Client: Which surface of the target does this antibody Fv cover?

Consultant: The target is a BON domain-containing protein from Planctomycetota. The Fv covers a largely hydrophobic helical face, bordered by charged residues, and the edge of a neighbouring strand. Structures and binding changes alike come from computation, not laboratory measurement.

Client: Here is the target: MPLVIADSTPDNLCRRIEASIQRVVEVHDFSCSVEDGKLILRGQVESRDDALMCVVVARSVPGVETIVSDIKVLG

And the starting Fv, numbered sequentially along each chain: VH: EVQLVESGAEVKKPGSSVKVSCKASGDNFRDLLLSWVRQAPGQGLEWMGGILILSDTTNYAQKFQGRVTITADESTSTAYMELSSLRSEDTAVYYCARLGAMEVGGGTYQLAMDVWGQGTTVTVSS VL: QSALTQPASVSGSLGQSVTISCTGSSSDVSRIKYVSWYQQHPGKAPNLMIYDTNRASGVSNRFSGSKSGNTASLTISGLQAEDEADYYCSSDLGQLITVFGGGTKLTVL

Predicted structure:
């Protein structure tokens, strides 16, 4: 399957990423922005596995290239 | 640690189908992103498709679209790759592998295949 | 054809260094940013060695990854006989897609 060439405006991409993540991972205070061509994920999760899952899910969304995660793990 | 154990070798006739299994242990199966990669004798690695199990999201290489189906069974922690309408050029070793999130620096992540199954040899001959 | 180009073979003598290149095509330059490296011995599954410029867990510091422009490089110093293997570069294109280079056979002389 070739890559889907999707509308990659920051707001549209972040909306799709949030929808995909929130379906499968509980993330508190989730936000997403594009800074210097990089997608920045922020929020809090309960485990490191959940933090890594956010990255994996975001990477599966069409139009996502570089992901920076600033998601924090709550103790 | 995640470990991936694949089903045993298969000998198939042209026109038939093969279904290779990949049983995962050592981690939460639902959280895995699994890829299927094949390697024909003397050839390089060829990505076939993958599945994000948590959301049941799949994608397939265009070359195999229509012939390959990747599924997962959470109750047995096993993923499957089925390849139909087999031809002699489908003779290969079939690997499953986990795509893990790898930090490359400064909070940036990429995916890489950090765990591999042992491979399943499929031979297609008349 | 692969979006990642590797030499078909390289060779080096015991104790020396070799470098294997992996170059992205110009049509995919913006999408091929981080390259991973896999080692595969005959009859065995590939094994992750390098992701971008980082060594995977348990990998000898004789292996290093670097990049410049559209080319990633795997350098193996202090060559040993067991380094004789096939080496593949790869990149994660997103949407569950991985692309591999064609592979490089390393011969240790």
């Amino acid at each position: 399957m070739p890559l889907v060439i999707a509308d990659s405006t920051p707001d549209n991409l972040c909306r799709r990423i949030e929808a995909s993540i929130q379906r499968v991972v509980e993330v508190h205070d989730f936000s997403c922005s594009v800074e210097d061509g990089k997608l920045i994920l922020r929020g809090q999760v309960e485990s490191r596995d959940d933090a890594l899952m956010c990255v994996v899910v975001a990477r599966s969304v069409p139009g996502v290239e570089t992901i920076v995660s600033d998601i924090k793990v709550l103790g | 640690e995640v470990q991936l154990v694949e089903s045993g070798a298969e000998v198939k006739k042209p026109g038939s189908s093969v279904k290779v299994s990949c049983k995962a242990s050592g981690d939460n199966f639902r959280d895995l992103l699994l890829s299927w990669v094949r390697q024909a004798p003397g050839q390089g690695l060829e990505w076939m498709g993958g599945i994000l199990i948590l959301s049941d999201t799949t994608n397939y290489a265009q070359k195999f679209q229509g012939r390959v189906t990747i599924t997962a069974d959470e109750s047995t922690s096993t993923a499957y790759m089925e390849l139909s309408s087999l031809r002699s050029e489908d003779t290969a070793v079939y690997y499953c592998a986990r795509l893990g999130a790898m930090e490359v620096g400064g909070g940036t992540y990429q995916l890489a295949m950090d765990v591999w199954g042992q491979g399943t040899t499929v031979t297609v001959s008349s | 054809q692969s979006a990642l180009t590797q030499p078909a073979s390289v060779s080096g003598s015991l104790g020396q260094s070799v470098t294997i290149s992996c170059t992205g095509s110009s049509s995919d330059v913006s999408r091929i940013k981080y390259v991973s490296w896999y080692q595969q011995h005959p009859g065995k599954a590939p094994n992750l060695m390098i992701y971008d410029t980082n060594r995977a867990s348990g990998v000898s510091n004789r292996f290093s990854g670097s990049k410049s422009g559209n080319t990633a490089s795997l350098t193996i110093s202090g060559l040993q006989a067991e380094d004789e293997a096939d080496y593949y570069c790869s990149s994660d294109l997103g949407q569950l897609i991985t692309v591999f280079g064609g592979g490089t056979k390393l011969t240790v002389l």

Would heavy-chain A101F + light-chain Q95R likely compromise its hold?

Consultant: Yes, the predicted hold is far weaker. Heavy-chain Ala101 sits against target Leu52 and Val55. Light-chain Gln95 touches target Leu3, Val4 and Pro62 and hydrogen-bonds to the backbones of Val4 and Arg59. The variant cannot be placed reliably, so crowding by phenylalanine is only a guess.

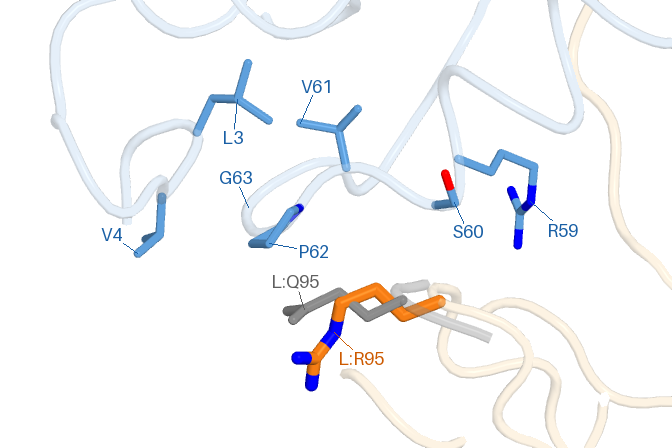
Light-chain Q95R, old side chain gray and new orange, with target residues including Leu3, Val4 and Pro62 in blue. Only one of the repeated predictions is pictured each time, with dashes for its possible hydrogen bonds; the text counts only contacts that most of the models share.

Client: Does light-chain Q95R alone reduce affinity?

Consultant: Yes, predicted affinity falls. Arginine keeps target Arg59 and Pro62 but loses Leu3 and Val4, where glutamine's neutral amide may fit better. The drop is smaller than with both swaps, suggesting that phenylalanine adds harm of its own.

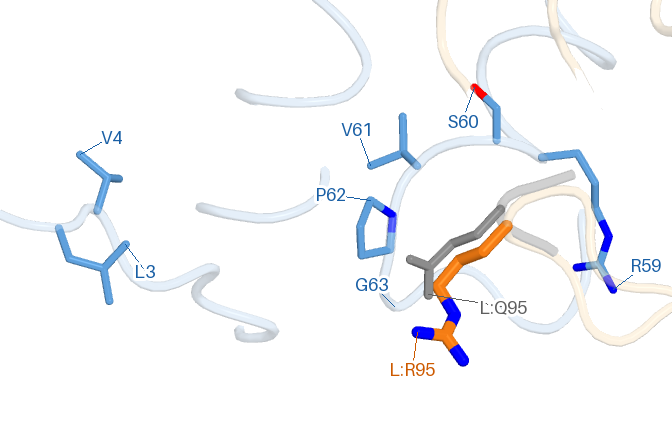
Light-chain Q95R beside target Leu3, Val4, Arg59 and Pro62.

Client: How does heavy-chain T108A + light-chain Q95K fare against the running best?

Consultant: Far worse, by prediction. Lysine also gives up target Leu3 and Val4. Heavy-chain position 108 only grazes target Thr66, Ile67 and Val68 with either residue, though alanine may support an extended backbone less well. Neither swap can be blamed alone.

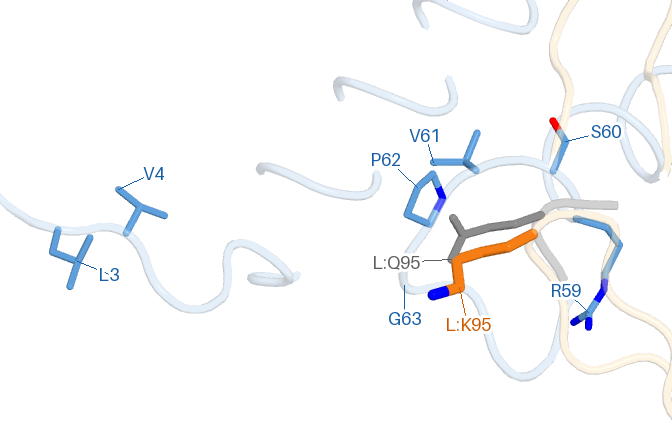
Light-chain Q95K beside target Leu3, Val4 and Pro62.

Client: Would heavy-chain D31R loosen the hold?

Consultant: Unlikely; the modelled hold tightens. Arginine keeps aspartate's contact with target Met53 and adds a salt bridge to Asp50. A positive charge probably suits this acidic patch, outweighing the contact that heavy-chain Leu54 loses with Met53. This becomes the running best.

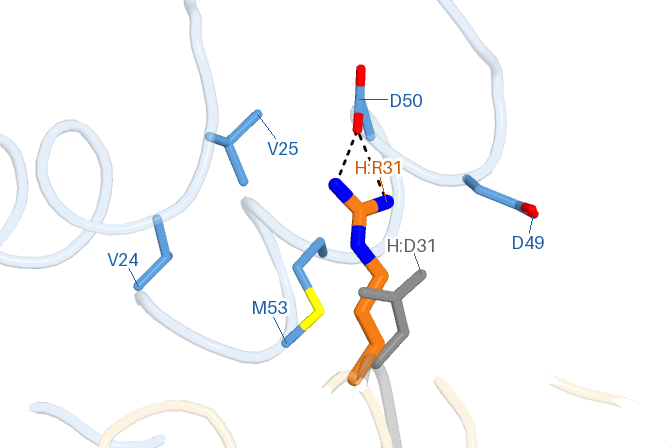
Heavy-chain D31R beside target Asp49, Asp50 and Met53.

Client: Does heavy-chain R31Y + light-chain Q95K lower affinity?

Consultant: Yes, computed affinity drops. Tyrosine still rests on target Met53 but cannot form the salt bridge to Asp50, a plausible cause. In the running best, light-chain Gln95 now engages only target Arg59 and Pro62, and lysine retains both.

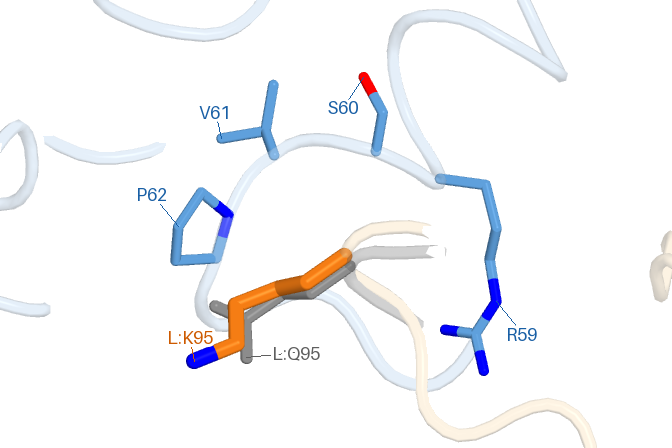
Light-chain Q95K beside target Arg59 and Pro62.

Client: How does heavy-chain Y109E compare?

Consultant: It is predicted to fare far worse. Tyrosine lies across target Leu52, Val55 and Ser69, with a backbone hydrogen bond to Ile67. Glutamate keeps all but Leu52, and heavy-chain Leu54 regains target Met53. The likely cost is putting a charge where an aromatic ring covers hydrophobic side chains.

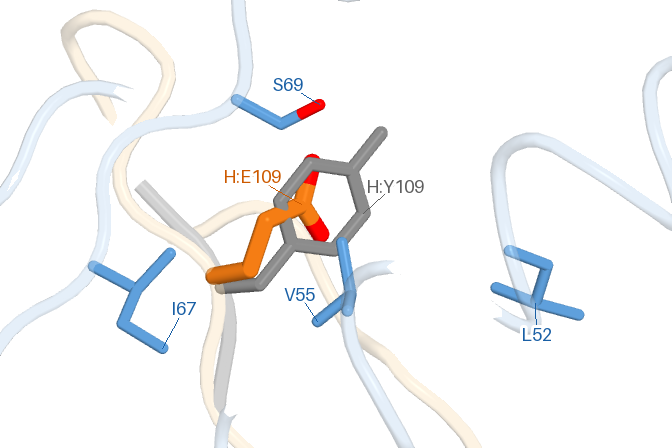
Heavy-chain Y109E among target Leu52, Val55, Ile67 and Ser69.

Client: Would light-chain K33Y compromise the hold?

Consultant: Unlikely; the expected hold is about the same. Lysine only brushes target Thr66 and tyrosine finds no lasting contact, so little seems at stake. The swap is not kept.

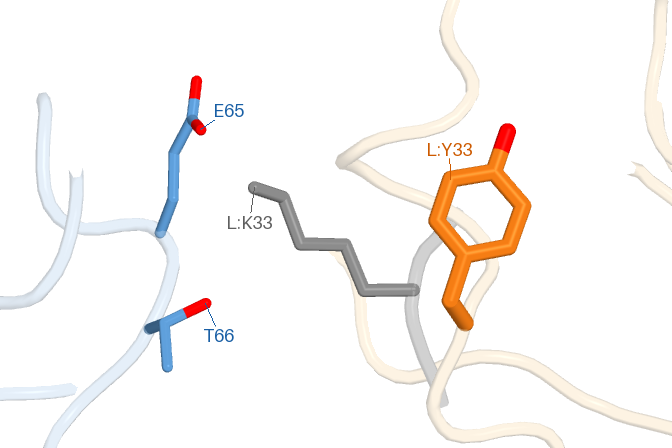
Light-chain K33Y near target Glu65 and Thr66.

Client: Does heavy-chain R31K + light-chain Q95H reduce affinity?

Consultant: No, predicted affinity stays about level, and the running best stands. Lysine preserves the salt bridge to target Asp50 and the contact with Met53, suggesting that either positive side chain serves. Histidine meets target Arg59 and Pro62 as glutamine does.

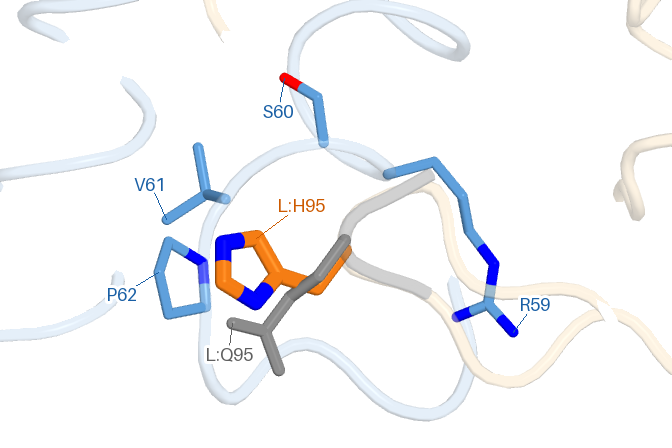
Light-chain Q95H beside target Arg59 and Pro62.

Client: How does light-chain D92W + Q95L fare?

Consultant: Far worse in the predictions. Light-chain Asp92 holds target Arg59 through a salt bridge, a backbone hydrogen bond and packing. Bulky, neutral tryptophan cannot supply that charge pairing, which may contribute. With no trustworthy binding arrangement for the variant, both new residues' contacts are unknown.

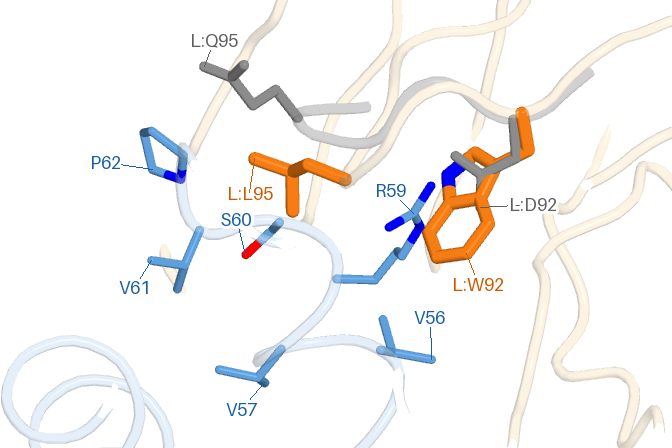
Light-chain D92W + Q95L, laid onto the earlier design's pose, near target Val56, Arg59 and Pro62.

Client: Would heavy-chain L33A + S55L weaken the hold?

Consultant: Unlikely; it is predicted to tighten. Alanine gives up most of leucine's contact with target Val56. At position 55, serine has no stable partner, whereas leucine reaches target Arg23, Val24 and Val57. Added hydrophobic cover may help, but the swaps are not separated. Both enter the running best.

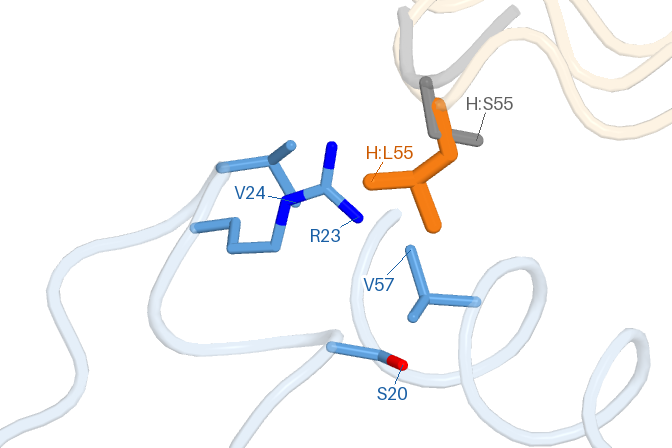
Heavy-chain S55L beside target Arg23, Val24 and Val57.

Client: Does heavy-chain L54F + G107E cost affinity?

Consultant: No, computed affinity is much the same, and neither is kept. Phenylalanine adds target Arg23 to leucine's contact with Val24. Glutamate retains glycine's backbone bond to target Ser69 but approaches the similarly charged Asp70. Heavy-chain Leu111 gains target Val56 while heavy-chain Leu55 loses Val57, so gains and losses may cancel.

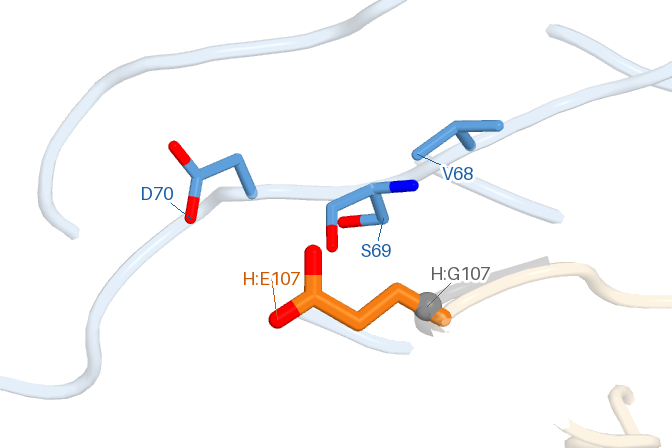
Heavy-chain G107E beside target Val68, Ser69 and Asp70.

Client: How does heavy-chain L55S + light-chain Q95G compare with the running best?

Consultant: About equally, by prediction, so nothing carries forward. Serine surrenders target Arg23, Val24 and Val57; glycine loses Pro62 but keeps the backbone bond to Arg59. In possible compensation, heavy-chain Leu111 gains target Val56, and heavy-chain Asp27 no longer sits near the negative charge of target Asp49. This cautions against crediting heavy-chain Leu55 alone for the earlier gain.

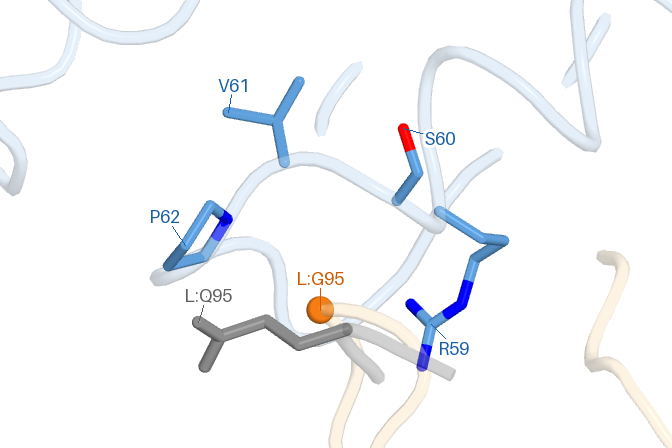
Light-chain Q95G beside target Arg59 and Pro62.

Client: Would heavy-chain L54I + T108I compromise the hold?

Consultant: Unlikely; the modelled hold strengthens. Position 54 touches target Val24 either way, while heavy-chain Ile108 settles against target Thr66, which threonine only skims. Isoleucine keeps threonine's strand-friendly branching and adds nonpolar surface, which may suit this strand edge, though either swap could contribute. Both join the running best.

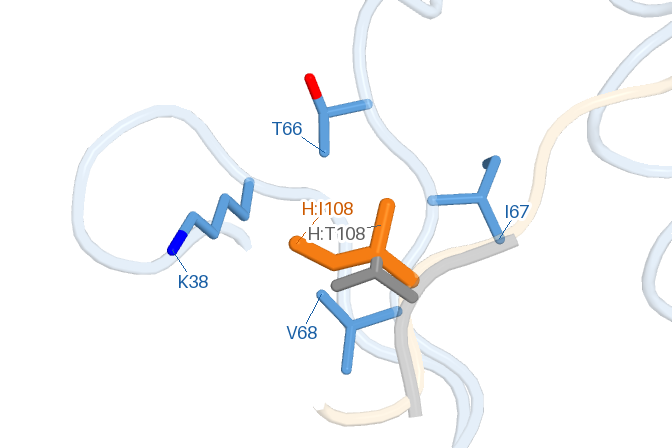
Heavy-chain T108I beside target Lys38, Thr66, Ile67 and Val68.

Client: Does heavy-chain N59D + light-chain K33P reduce affinity?

Consultant: No, expected affinity is roughly unchanged. Heavy-chain position 59 has no consistent contact before or after. Proline removes a hydrogen bond that light-chain Lys33 now makes to target Thr66, apparently a dispensable one. Neither swap is retained.

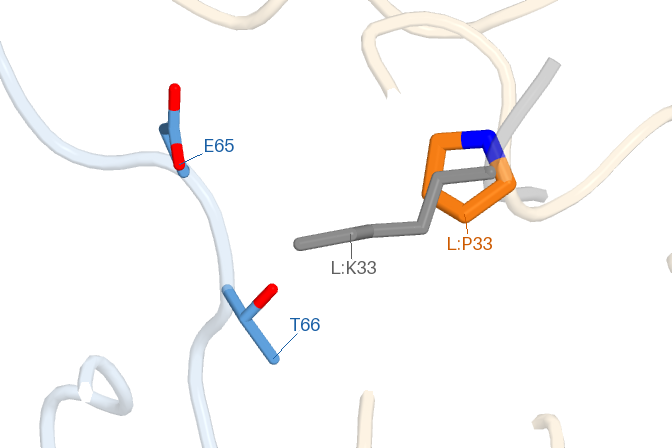
Light-chain K33P near target Glu65 and Thr66.

Client: Briefly, how does light-chain Y34W + Q95Y fare?

Consultant: About equally in the predictions, leaving the running best in place. Tryptophan turns a glancing touch on target Thr66 into packing and hydrogen-bonds to the backbone of Glu65, which also gains a salt bridge from light-chain Lys33. However, heavy-chain Ile108 loses Thr66, perhaps offsetting this. Tyrosine at 95 repeats glutamine's contacts.

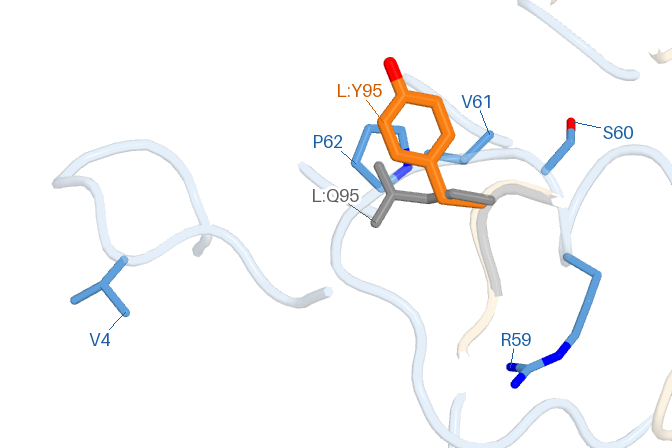
Light-chain Q95Y beside target Val4, Arg59 and Pro62.

Client: Would light-chain D92R + Q95Y loosen the hold?

Consultant: Yes, the predicted hold weakens. Arginine replaces the salt bridge and hydrogen bond to target Arg59 with two positive charges side by side. Tyrosine again preserves glutamine's contacts, so repulsion is the likelier cause. New contacts from heavy-chain Gln110 to target Arg59 and heavy-chain Leu111 to target Val56 do not make up the loss.

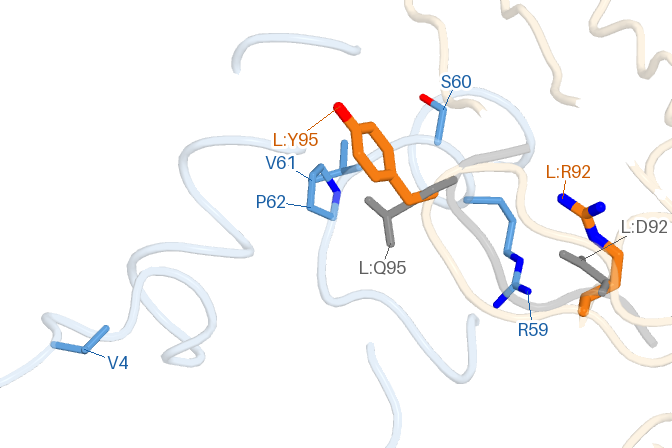
Light-chain D92R + Q95Y beside target Arg59, Ser60 and Pro62.

Client: Does heavy-chain L52I + A101L lower affinity?

Consultant: Yes, modelled affinity falls. Isoleucine keeps target Val56 but loses Val57. Leucine at 101 presses on target Leu52, Val55 and Val56, which alanine now only grazes. Heavy-chain Arg31 and Ile54 gain contacts with target Asp49 and Met53, but heavy-chain Tyr109 loses target Leu52 and light-chain Leu96 loses target Ser60. Bulk at 101 may displace neighbours, consistent with the phenylalanine variant, although neither swap at 101 appears alone.

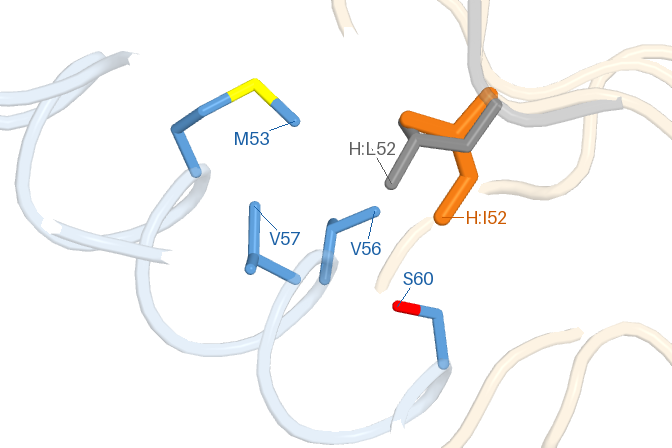
Heavy-chain L52I beside target Met53, Val56, Val57 and Ser60.

Client: Which design is best overall?

Consultant: The one carrying heavy-chain D31R + L33A + L54I + S55L + T108I, with the light chain unchanged. It is predicted to bind far better than the start, with a confidently modelled interface.

Its sequence is: VH: EVQLVESGAEVKKPGSSVKVSCKASGDNFRRLALSWVRQAPGQGLEWMGGILIILDTTNYAQKFQGRVTITADESTSTAYMELSSLRSEDTAVYYCARLGAMEVGGGIYQLAMDVWGQGTTVTVSS VL: QSALTQPASVSGSLGQSVTISCTGSSSDVSRIKYVSWYQQHPGKAPNLMIYDTNRASGVSNRFSGSKSGNTASLTISGLQAEDEADYYCSSDLGQLITVFGGGTKLTVL

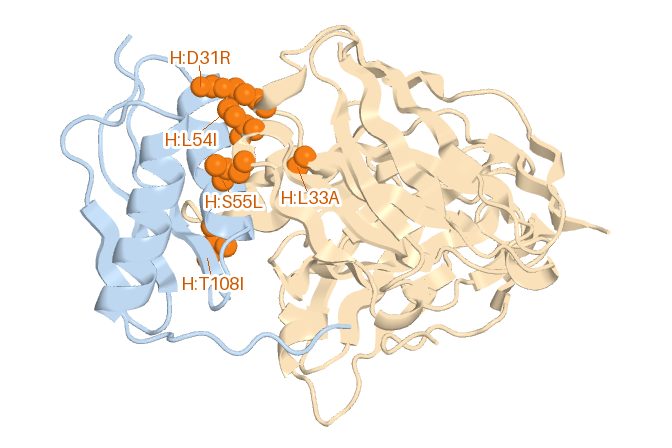
The whole final complex, target pale blue and binder pale orange, with side chains that differ from the start as orange spheres.

Client: So what does this target want from a binder?

Consultant: The predictions favor complementary charges around a hydrophobic centre. That means arginine or lysine at heavy-chain 31, facing target Asp49 and Asp50, and aspartate at light-chain 92, facing target Arg59. Heavy-chain Tyr109 covers target Leu52 and Val55 with its ring and, with heavy-chain Gly107, pairs backbone to backbone with the target strand. Aliphatic residues at heavy-chain 52, 54, 55 and 108 cover target Val24, Val56, Val57 and Thr66, though their individual worth is unresolved.

Light-chain 95 accepts several residues in later combinations, but arginine and lysine there appear only in losing variants. The predictions also argue against glutamate at heavy-chain 109, removing the negative charge at light-chain 92 and, more tentatively, enlarging heavy-chain Ala101.